# Side-chain substitutions in a nanobody designed against YhbY

The target is the ribosome assembly protein YhbY from Methanobacteriales, possibly a single domain of it: MNRALSAMTINIGKSGINENVIEEIKRQLKDKEILKLRFSKNISSQKESYISQIIEKSNSKLIDLRGNVAVIIKKKR

The starting binder is a nanobody of 115 residues: QVQLQESGGGLVQAGGSLRLSCAVSGISVSKLDTYWYRQAPGKQRELVAIILGKGTTIYADSAKGRFTISRDNTKNTVYLQMDNLKPEDTAVYYCNALHGSTDYWGQGTQVTVSS

The site on the target comprises a helical face from Glu48 to Glu56, a strand from Lys61 to Leu65, and Ile73 on another strand, followed by a loop bearing Lys75 and Lys76. The nanobody meets it with all three complementarity-determining regions (CDRs) and part of its framework. Numbering is sequential along each chain, not by an antibody scheme, and substituted residues always belong to the binder.

All structures and binding outcomes here are computational predictions, not measurements. Each round modifies the best design so far, the current lead, and is compared with it.

## 1. Position 35

In the prediction, leucine in place of Tyr35 appears neutral for binding. This CDR1 tyrosine lies against the target's Lys61 and hydrogen-bonds to the backbone of Leu62. Leucine cannot make that bond and instead meets the target's Ile63 in a different pose, so the tie may reflect an alternative fit. The starting design remains the current lead.

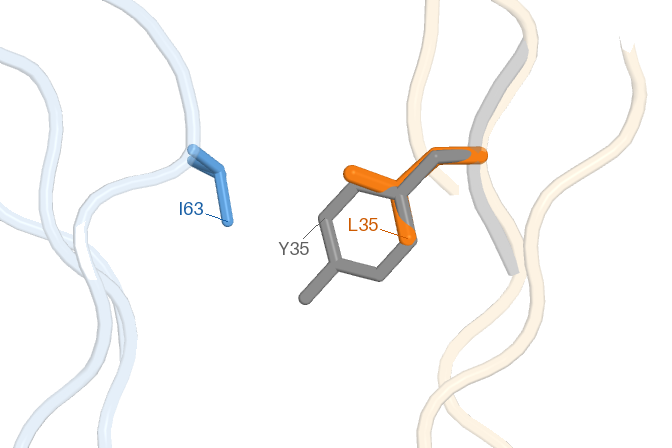
Leucine in place of Tyr35 near the target's Ile63, with the old binder laid onto the new pose; in close-ups the old side chain is gray, the new one orange and target residues blue. These views use one predicted model apiece and draw its polar contacts as dashes; a bond that most other predictions lack is treated as absent in the text.

## 2. Position 103

The predicted consequence of asparagine in place of Asp103 is preserved binding. This CDR3 residue gives up a salt bridge with the target's Lys61 for a hydrogen bond to the backbone of Lys76, while the binder's Thr56 gains contact with the target's Leu65. The salt bridge thus seems replaceable. Aspartate stays.

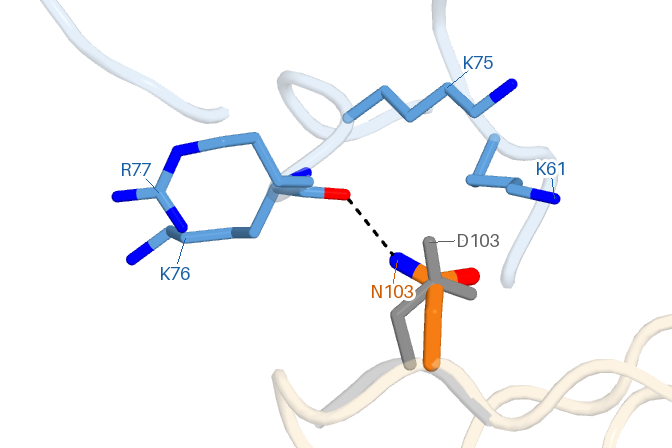
Asparagine in place of Asp103, with the target's Lys61, Lys75, Lys76 and Arg77.

## 3. Position 58

With lysine in place of Ile58, the binder is expected to bind far worse. This CDR2 isoleucine rests on Glu48 and Ile51 of the target helix, whereas the variant has no reliable pose. Although lysine could in principle pair with Glu48, a long, charged chain probably suits this partly hydrophobic spot poorly. It is not retained.

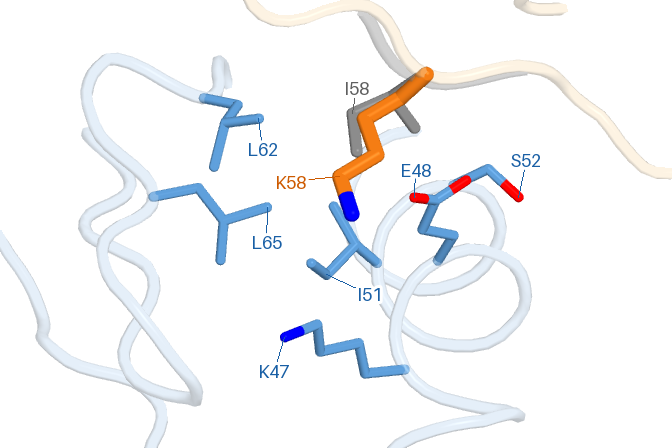
Lysine in place of Ile58, laid onto the earlier pose near the target's Glu48, Ile51 and Leu62.

## 4. Position 98

If phenylalanine is put in place of Leu98, the current lead is predicted to be outperformed. Leucine in CDR3 touches only the target's Lys61, but the ring also reaches Ile63 and Ile73, plausibly covering more nonpolar surface. The binder's Asp103 adds packing and a salt bridge with the target's Lys75, and its Glu46 is no longer close to the target's similarly charged Glu56. This variant becomes the current lead.

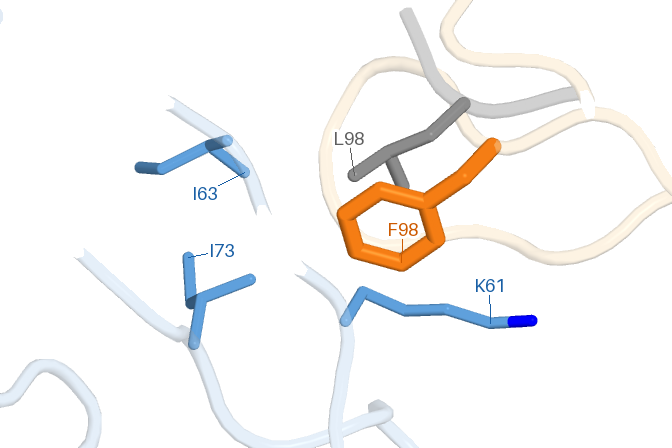
Phenylalanine in place of Leu98, with the target's Lys61, Ile63 and Ile73.

## 5. Positions 52, 56, 98 and 102

As modelled, valine in place of Leu52, isoleucine in place of Thr56, tyrosine in place of Phe98 and tryptophan in place of Thr102 together appear to compromise binding. The pose shifts. Val52 keeps the target's Leu62 but loses Ile63 and Asp64, while Ile56 stays on Leu65. Tyr98 leaves the target's Ile63 and Ile73 for Lys75 and the backbone of Lys76, and Trp102 reaches Arg77. Lost hydrophobic packing may outweigh these new loop contacts, though no single substitution can be blamed. None is kept.

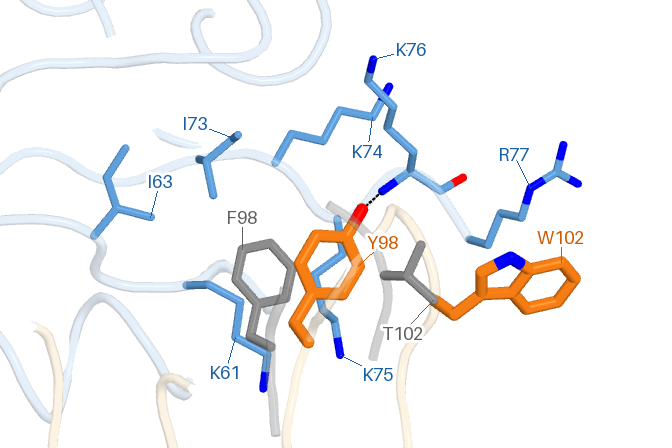
Tyrosine in place of Phe98 and tryptophan in place of Thr102, with target residues including Ile63, Ile73, Lys76 and Arg77.

## 6. Positions 33, 35, 54 and 103

Isoleucine in place of Asp33, serine in place of Tyr35, arginine in place of Lys54 and tyrosine in place of Asp103 have the predicted consequence of greatly weakened binding. No convincing pose emerges. The set removes the Tyr35 ring and the charge through which Asp103 pairs with the target's Lys61 and Lys75. Each position has tolerated a change alone, so the losses may compound, or the other substitutions may be responsible. The current lead stands.

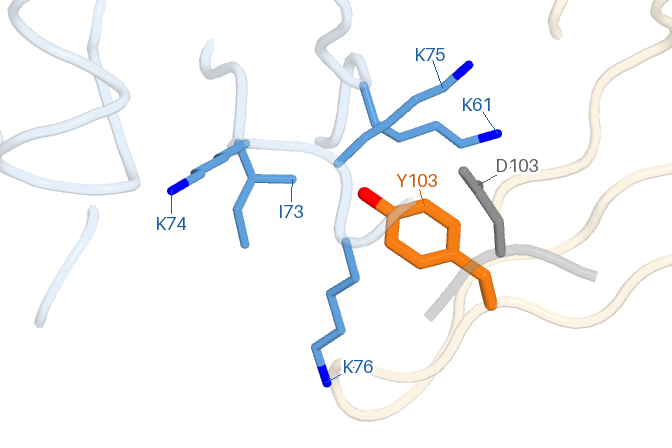
Tyrosine in place of Asp103, with target residues including Lys61, Ile73 and Lys75.

## 7. Position 59

With asparagine in place of Tyr59, the binder is predicted to bind far worse. This CDR2 position loses its backbone hydrogen bond to the target's Glu48, the pose shifts, and the framework's Leu47 leaves the target's Ile55. Since the bond involves backbone, the ring may act indirectly by holding this segment in position. Tyrosine stays.

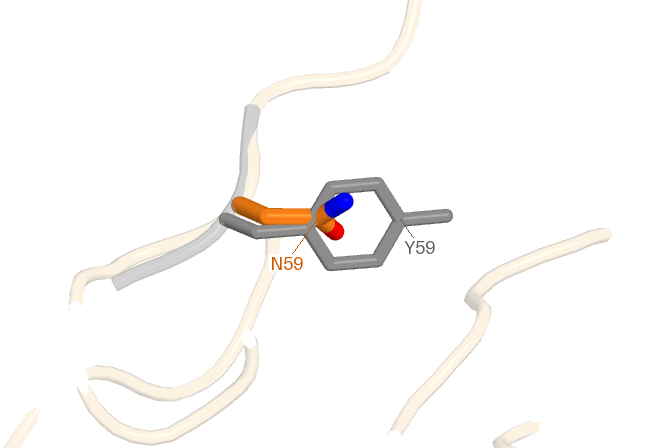
Asparagine in place of Tyr59, with the old binder laid onto the new pose and no target residue near enough to draw.

## 8. Positions 35, 52, 57 and 102

Against phenylalanine in place of both Tyr35 and Leu52, valine in place of Thr57 and serine in place of Thr102, the current lead is expected to be much the better binder. The variant cannot be placed with confidence. Both threonines contribute little contact, so suspicion falls on the lost Tyr35 hydroxyl and on added bulk where Leu52 meets the target's Leu62, Ile63 and Asp64. Neither effect is isolated, and the set is dropped.

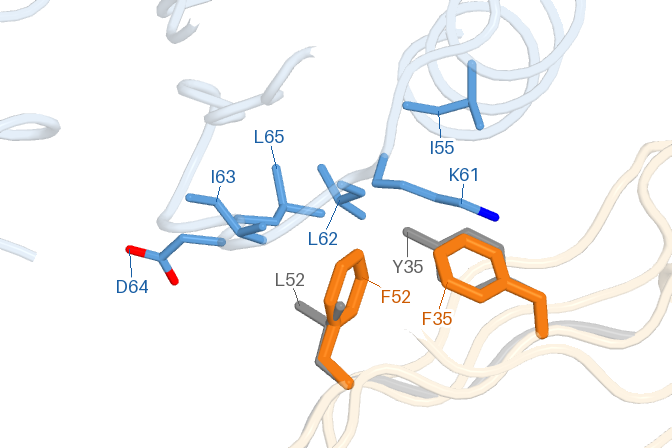
Phenylalanine in place of Tyr35 and Leu52, laid onto the earlier pose beside the target's Ile55 and Lys61 to Leu65.

## 9. Position 58

In the prediction, valine in place of Ile58 appears to boost binding. Valine keeps the packing on the target's Glu48 and Ile51 but not on Leu62, and the binder's Asp103 stops packing against the target's Lys75. These contacts do not explain the gain, although a smaller branched side chain may seat more easily against the helix. The variant becomes the current lead.

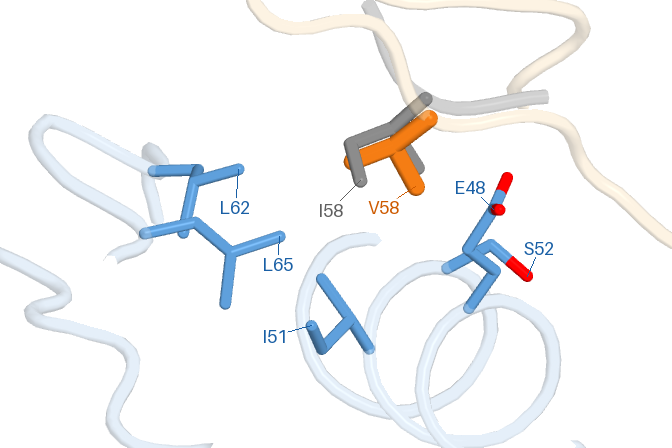
Valine in place of Ile58, with target residues including Glu48, Ile51 and Leu62.

## 10. Position 102

The predicted consequence of alanine in place of Thr102 is essentially unchanged binding. Neither side chain makes lasting contact with the target, which is consistent with a CDR3 position outside the working interface. Threonine is retained.

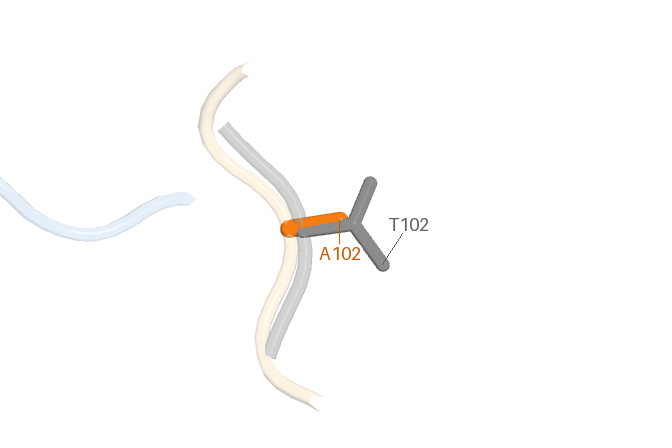
Alanine in place of Thr102, with no target residue near enough to draw.

## 11. Position 33

With valine in place of Asp33, the binder is expected to bind far worse. Both side chains only graze the target's Leu62 and Ile63 from CDR1, so the added hydrophobicity brings no real packing. The binder's Val58 also loses the target's Ile51, but the contacts hardly account for so large a decline. The current lead is unchanged.

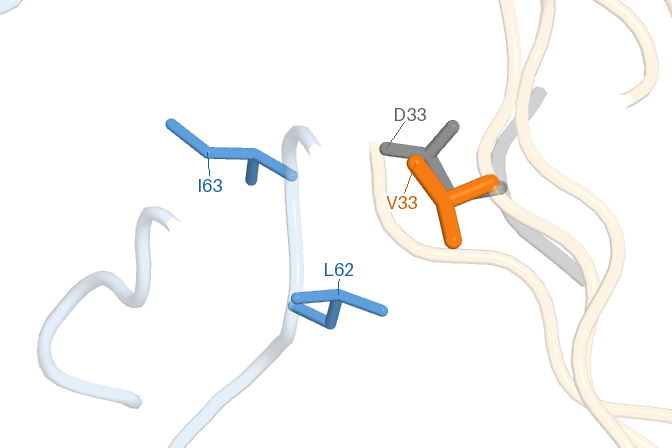
Valine in place of Asp33, with the target's Leu62 and Ile63.

## 12. Positions 32, 33, 54 and 100

If tyrosine goes in place of Leu32, valine in place of Asp33, serine in place of Lys54 and proline in place of Gly100, the current lead is predicted to be outperformed. Val33 now packs on the target's Ile63 and Pro100 on Ile73, while position 32 still makes no stable contact. Ser54 gives up lysine's salt bridge to the target's Asp64 and hydrogen bond to the Leu65 backbone, but also removes a positive charge near Arg66. The binder's Leu47 gains the target's Glu56 and its Leu52 gains Leu65, while its Asp103 loses the bridge to Lys61.

Broader nonpolar packing is a plausible explanation, but the credit belongs to the combination. Val33, harmful alone in the prediction, evidently depends on its context. All four substitutions pass into the current lead.

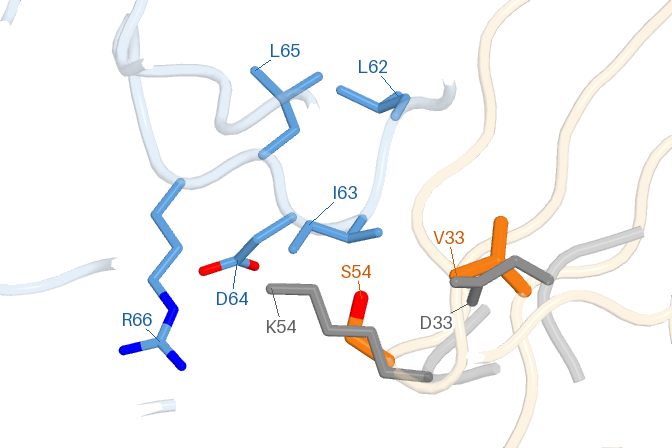
Valine in place of Asp33 and serine in place of Lys54, with the target's Leu62 to Arg66.

## 13. Positions 35, 52, 57 and 98

As modelled, phenylalanine in place of both Tyr35 and Leu52, serine in place of Thr57 and glutamine in place of Phe98 appear to compromise binding severely. No dependable pose is found. The phenylalanine pair recurs from round 8, and polar glutamine replaces the ring that covers the target's Lys61, Ile63 and Ile73. Either change could disrupt packing on the strands. None is kept.

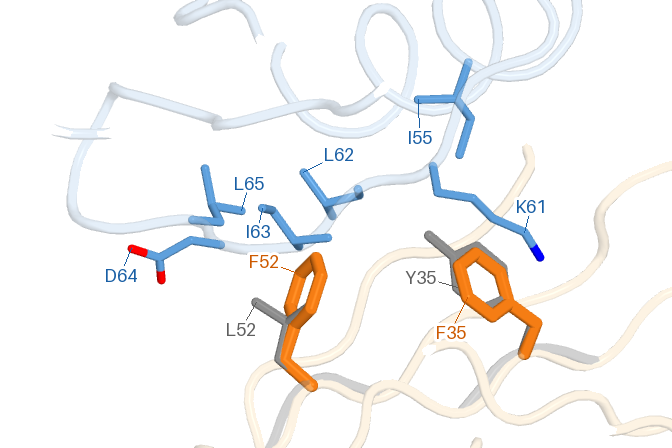
Phenylalanine in place of Tyr35 and Leu52, laid onto the earlier pose near target residues including Lys61, Leu62 and Asp64.

## 14. Position 59

The predicted consequence of glutamate in place of Tyr59 is weakened binding. The backbone hydrogen bond to the target's Glu48 fades to a marginal contact, and the binder's Lys64 loses its salt bridge to the same residue. Charge repulsion may contribute, but neutral asparagine fares badly too, so loss of the ring is the likelier common cause. Tyrosine remains.

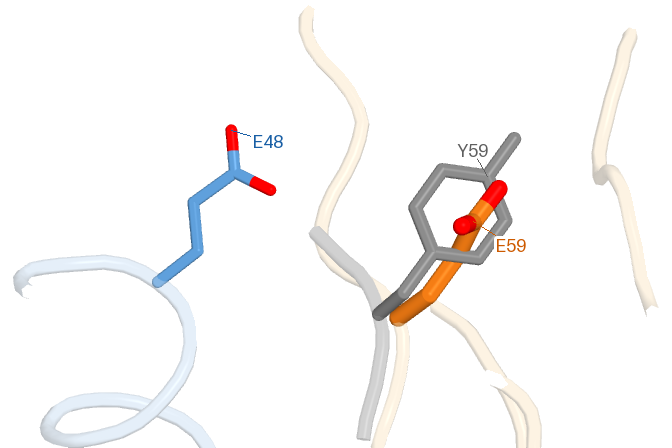
Glutamate in place of Tyr59, with the target's Glu48.

## 15. Position 58

With tyrosine in place of Val58, the binder is predicted to bind far worse. Valine in the current lead nestles among the target's Glu48, Ile51 and Leu62, whereas the variant has no trustworthy pose. The ring is probably too large for this space between helix and strand. Valine stays.

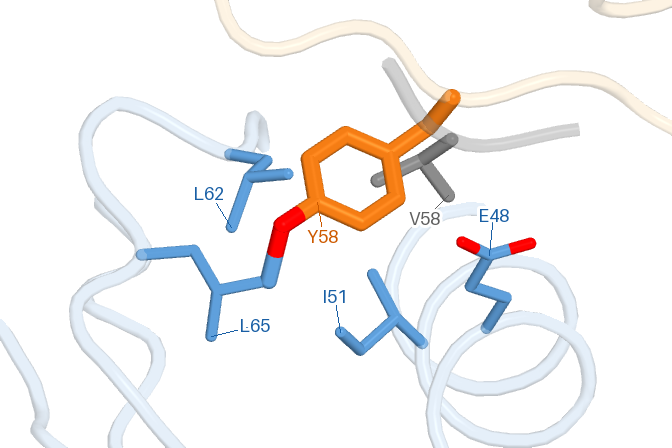
Tyrosine in place of Val58, with the target's Glu48, Ile51, Leu62 and Leu65.

## 16. Positions 59, 98, 101 and 102

Against threonine in place of both Tyr59 and Ser101, arginine in place of Phe98 and glycine in place of Thr102, the current lead is expected to bind far better. The variant's pose is uncertain. Ser101 and Thr102 merely brush the target's Lys76, so likelier causes are the missing Tyr59 ring and a positive charge where Phe98 meets the target's Lys61 and isoleucines. The set is discarded.

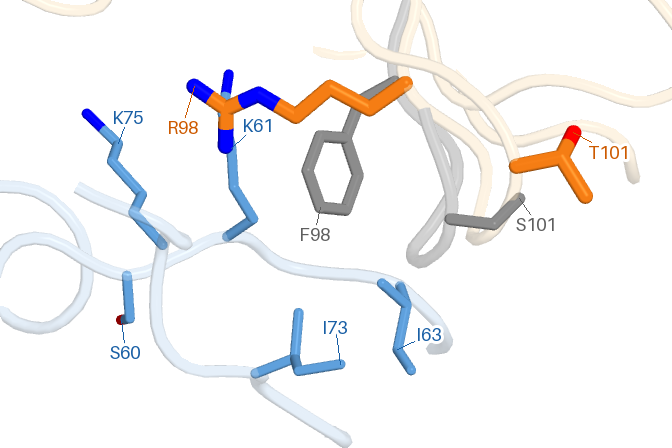
Arginine in place of Phe98 and threonine in place of Ser101, laid onto the earlier pose near the target's Lys61, Ile63, Ile73 and Lys75.

## 17. Positions 35, 50, 56 and 98

In the prediction, aspartate in place of both Tyr35 and Thr56, proline in place of Ile50 and tryptophan in place of Phe98 appear to damage binding heavily. No credible pose remains. All four original residues pack on the target's strands, including Ile50 on Leu62 and Thr56 on Leu65. Charges beside nonpolar surface, a backbone distorted by proline or an oversized ring could each be responsible. The current lead stands.

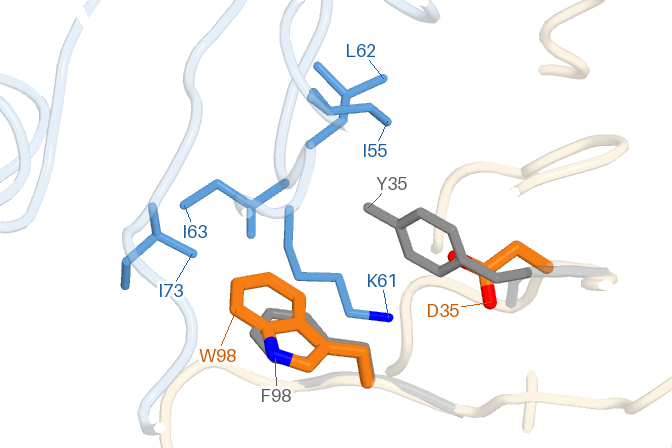
Aspartate in place of Tyr35 and tryptophan in place of Phe98, laid onto the earlier pose near the target's Lys61, Leu62, Ile63 and Ile73.

## 18. Position 58

The predicted consequence of histidine in place of Val58 is weakened binding. Histidine keeps the packing on the target's Glu48, Ile51 and Leu62 and adds a hydrogen bond to Ser52, while the binder's Lys64 gains packing on the target's Glu48. The extra contacts do not explain the decline, though a larger, polar side chain may be costly to bury here. Valine is retained.

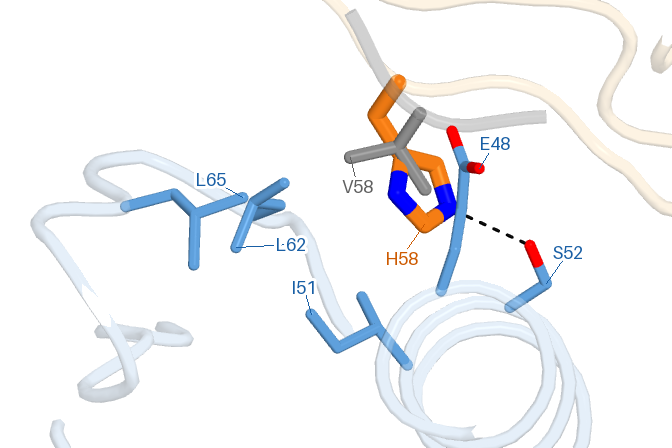
Histidine in place of Val58, with target residues including Glu48, Ile51, Ser52 and Leu62.

## The resulting design and what the target favors

The best design overall is that of round 12: QVQLQESGGGLVQAGGSLRLSCAVSGISVSKYVTYWYRQAPGKQRELVAIILGSGTTVYADSAKGRFTISRDNTKNTVYLQMDNLKPEDTAVYYCNAFHPSTDYWGQGTQVTVSS

It carries the new residues Tyr32, Val33, Ser54, Val58, Phe98 and Pro100. Its modelled interface is confident, and it is predicted to bind far better than the starting design.

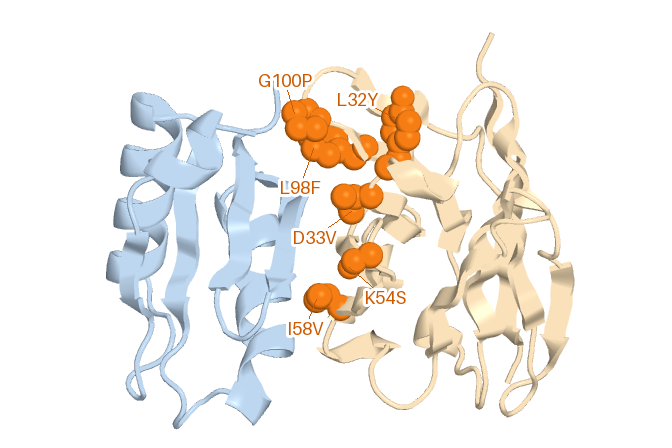
The final complex, with the target pale blue, the binder pale orange and side chains that differ from the start as orange spheres.

The predictions favor nonpolar coverage of the target's strands. Phenylalanine at binder position 98 spans the target's Lys61, Ile63 and Ile73, flanked by Val33 and Pro100, which are supported only as part of a combination. The binder's Ile50, Leu52 and Thr56 cover the target's Leu62 and Leu65. Its Tyr35 hydrogen-bonds to the target's Leu62 backbone, and its Tyr37 and Asn96 to Lys61.

At the helix, the predictions favor a small, branched hydrophobic residue at binder position 58 and tyrosine at 59. From the framework, Leu47 rests on the target's Ser52, Ile55 and Glu56, while the binder's Asp61 bonds to Ser49 and its Lys64 pairs with Glu48. The salt bridges of the binder's Lys54 and Asp103 appear dispensable, and position 102 tolerates alanine.

The predictions disfavor large, polar or charged side chains at binder position 58, small polar or acidic ones at 59, and valine at 33 without its accompanying substitutions. They also caution against changing several strand-facing residues at once, since every combination that replaces Tyr35 or Phe98 is predicted to bind worse.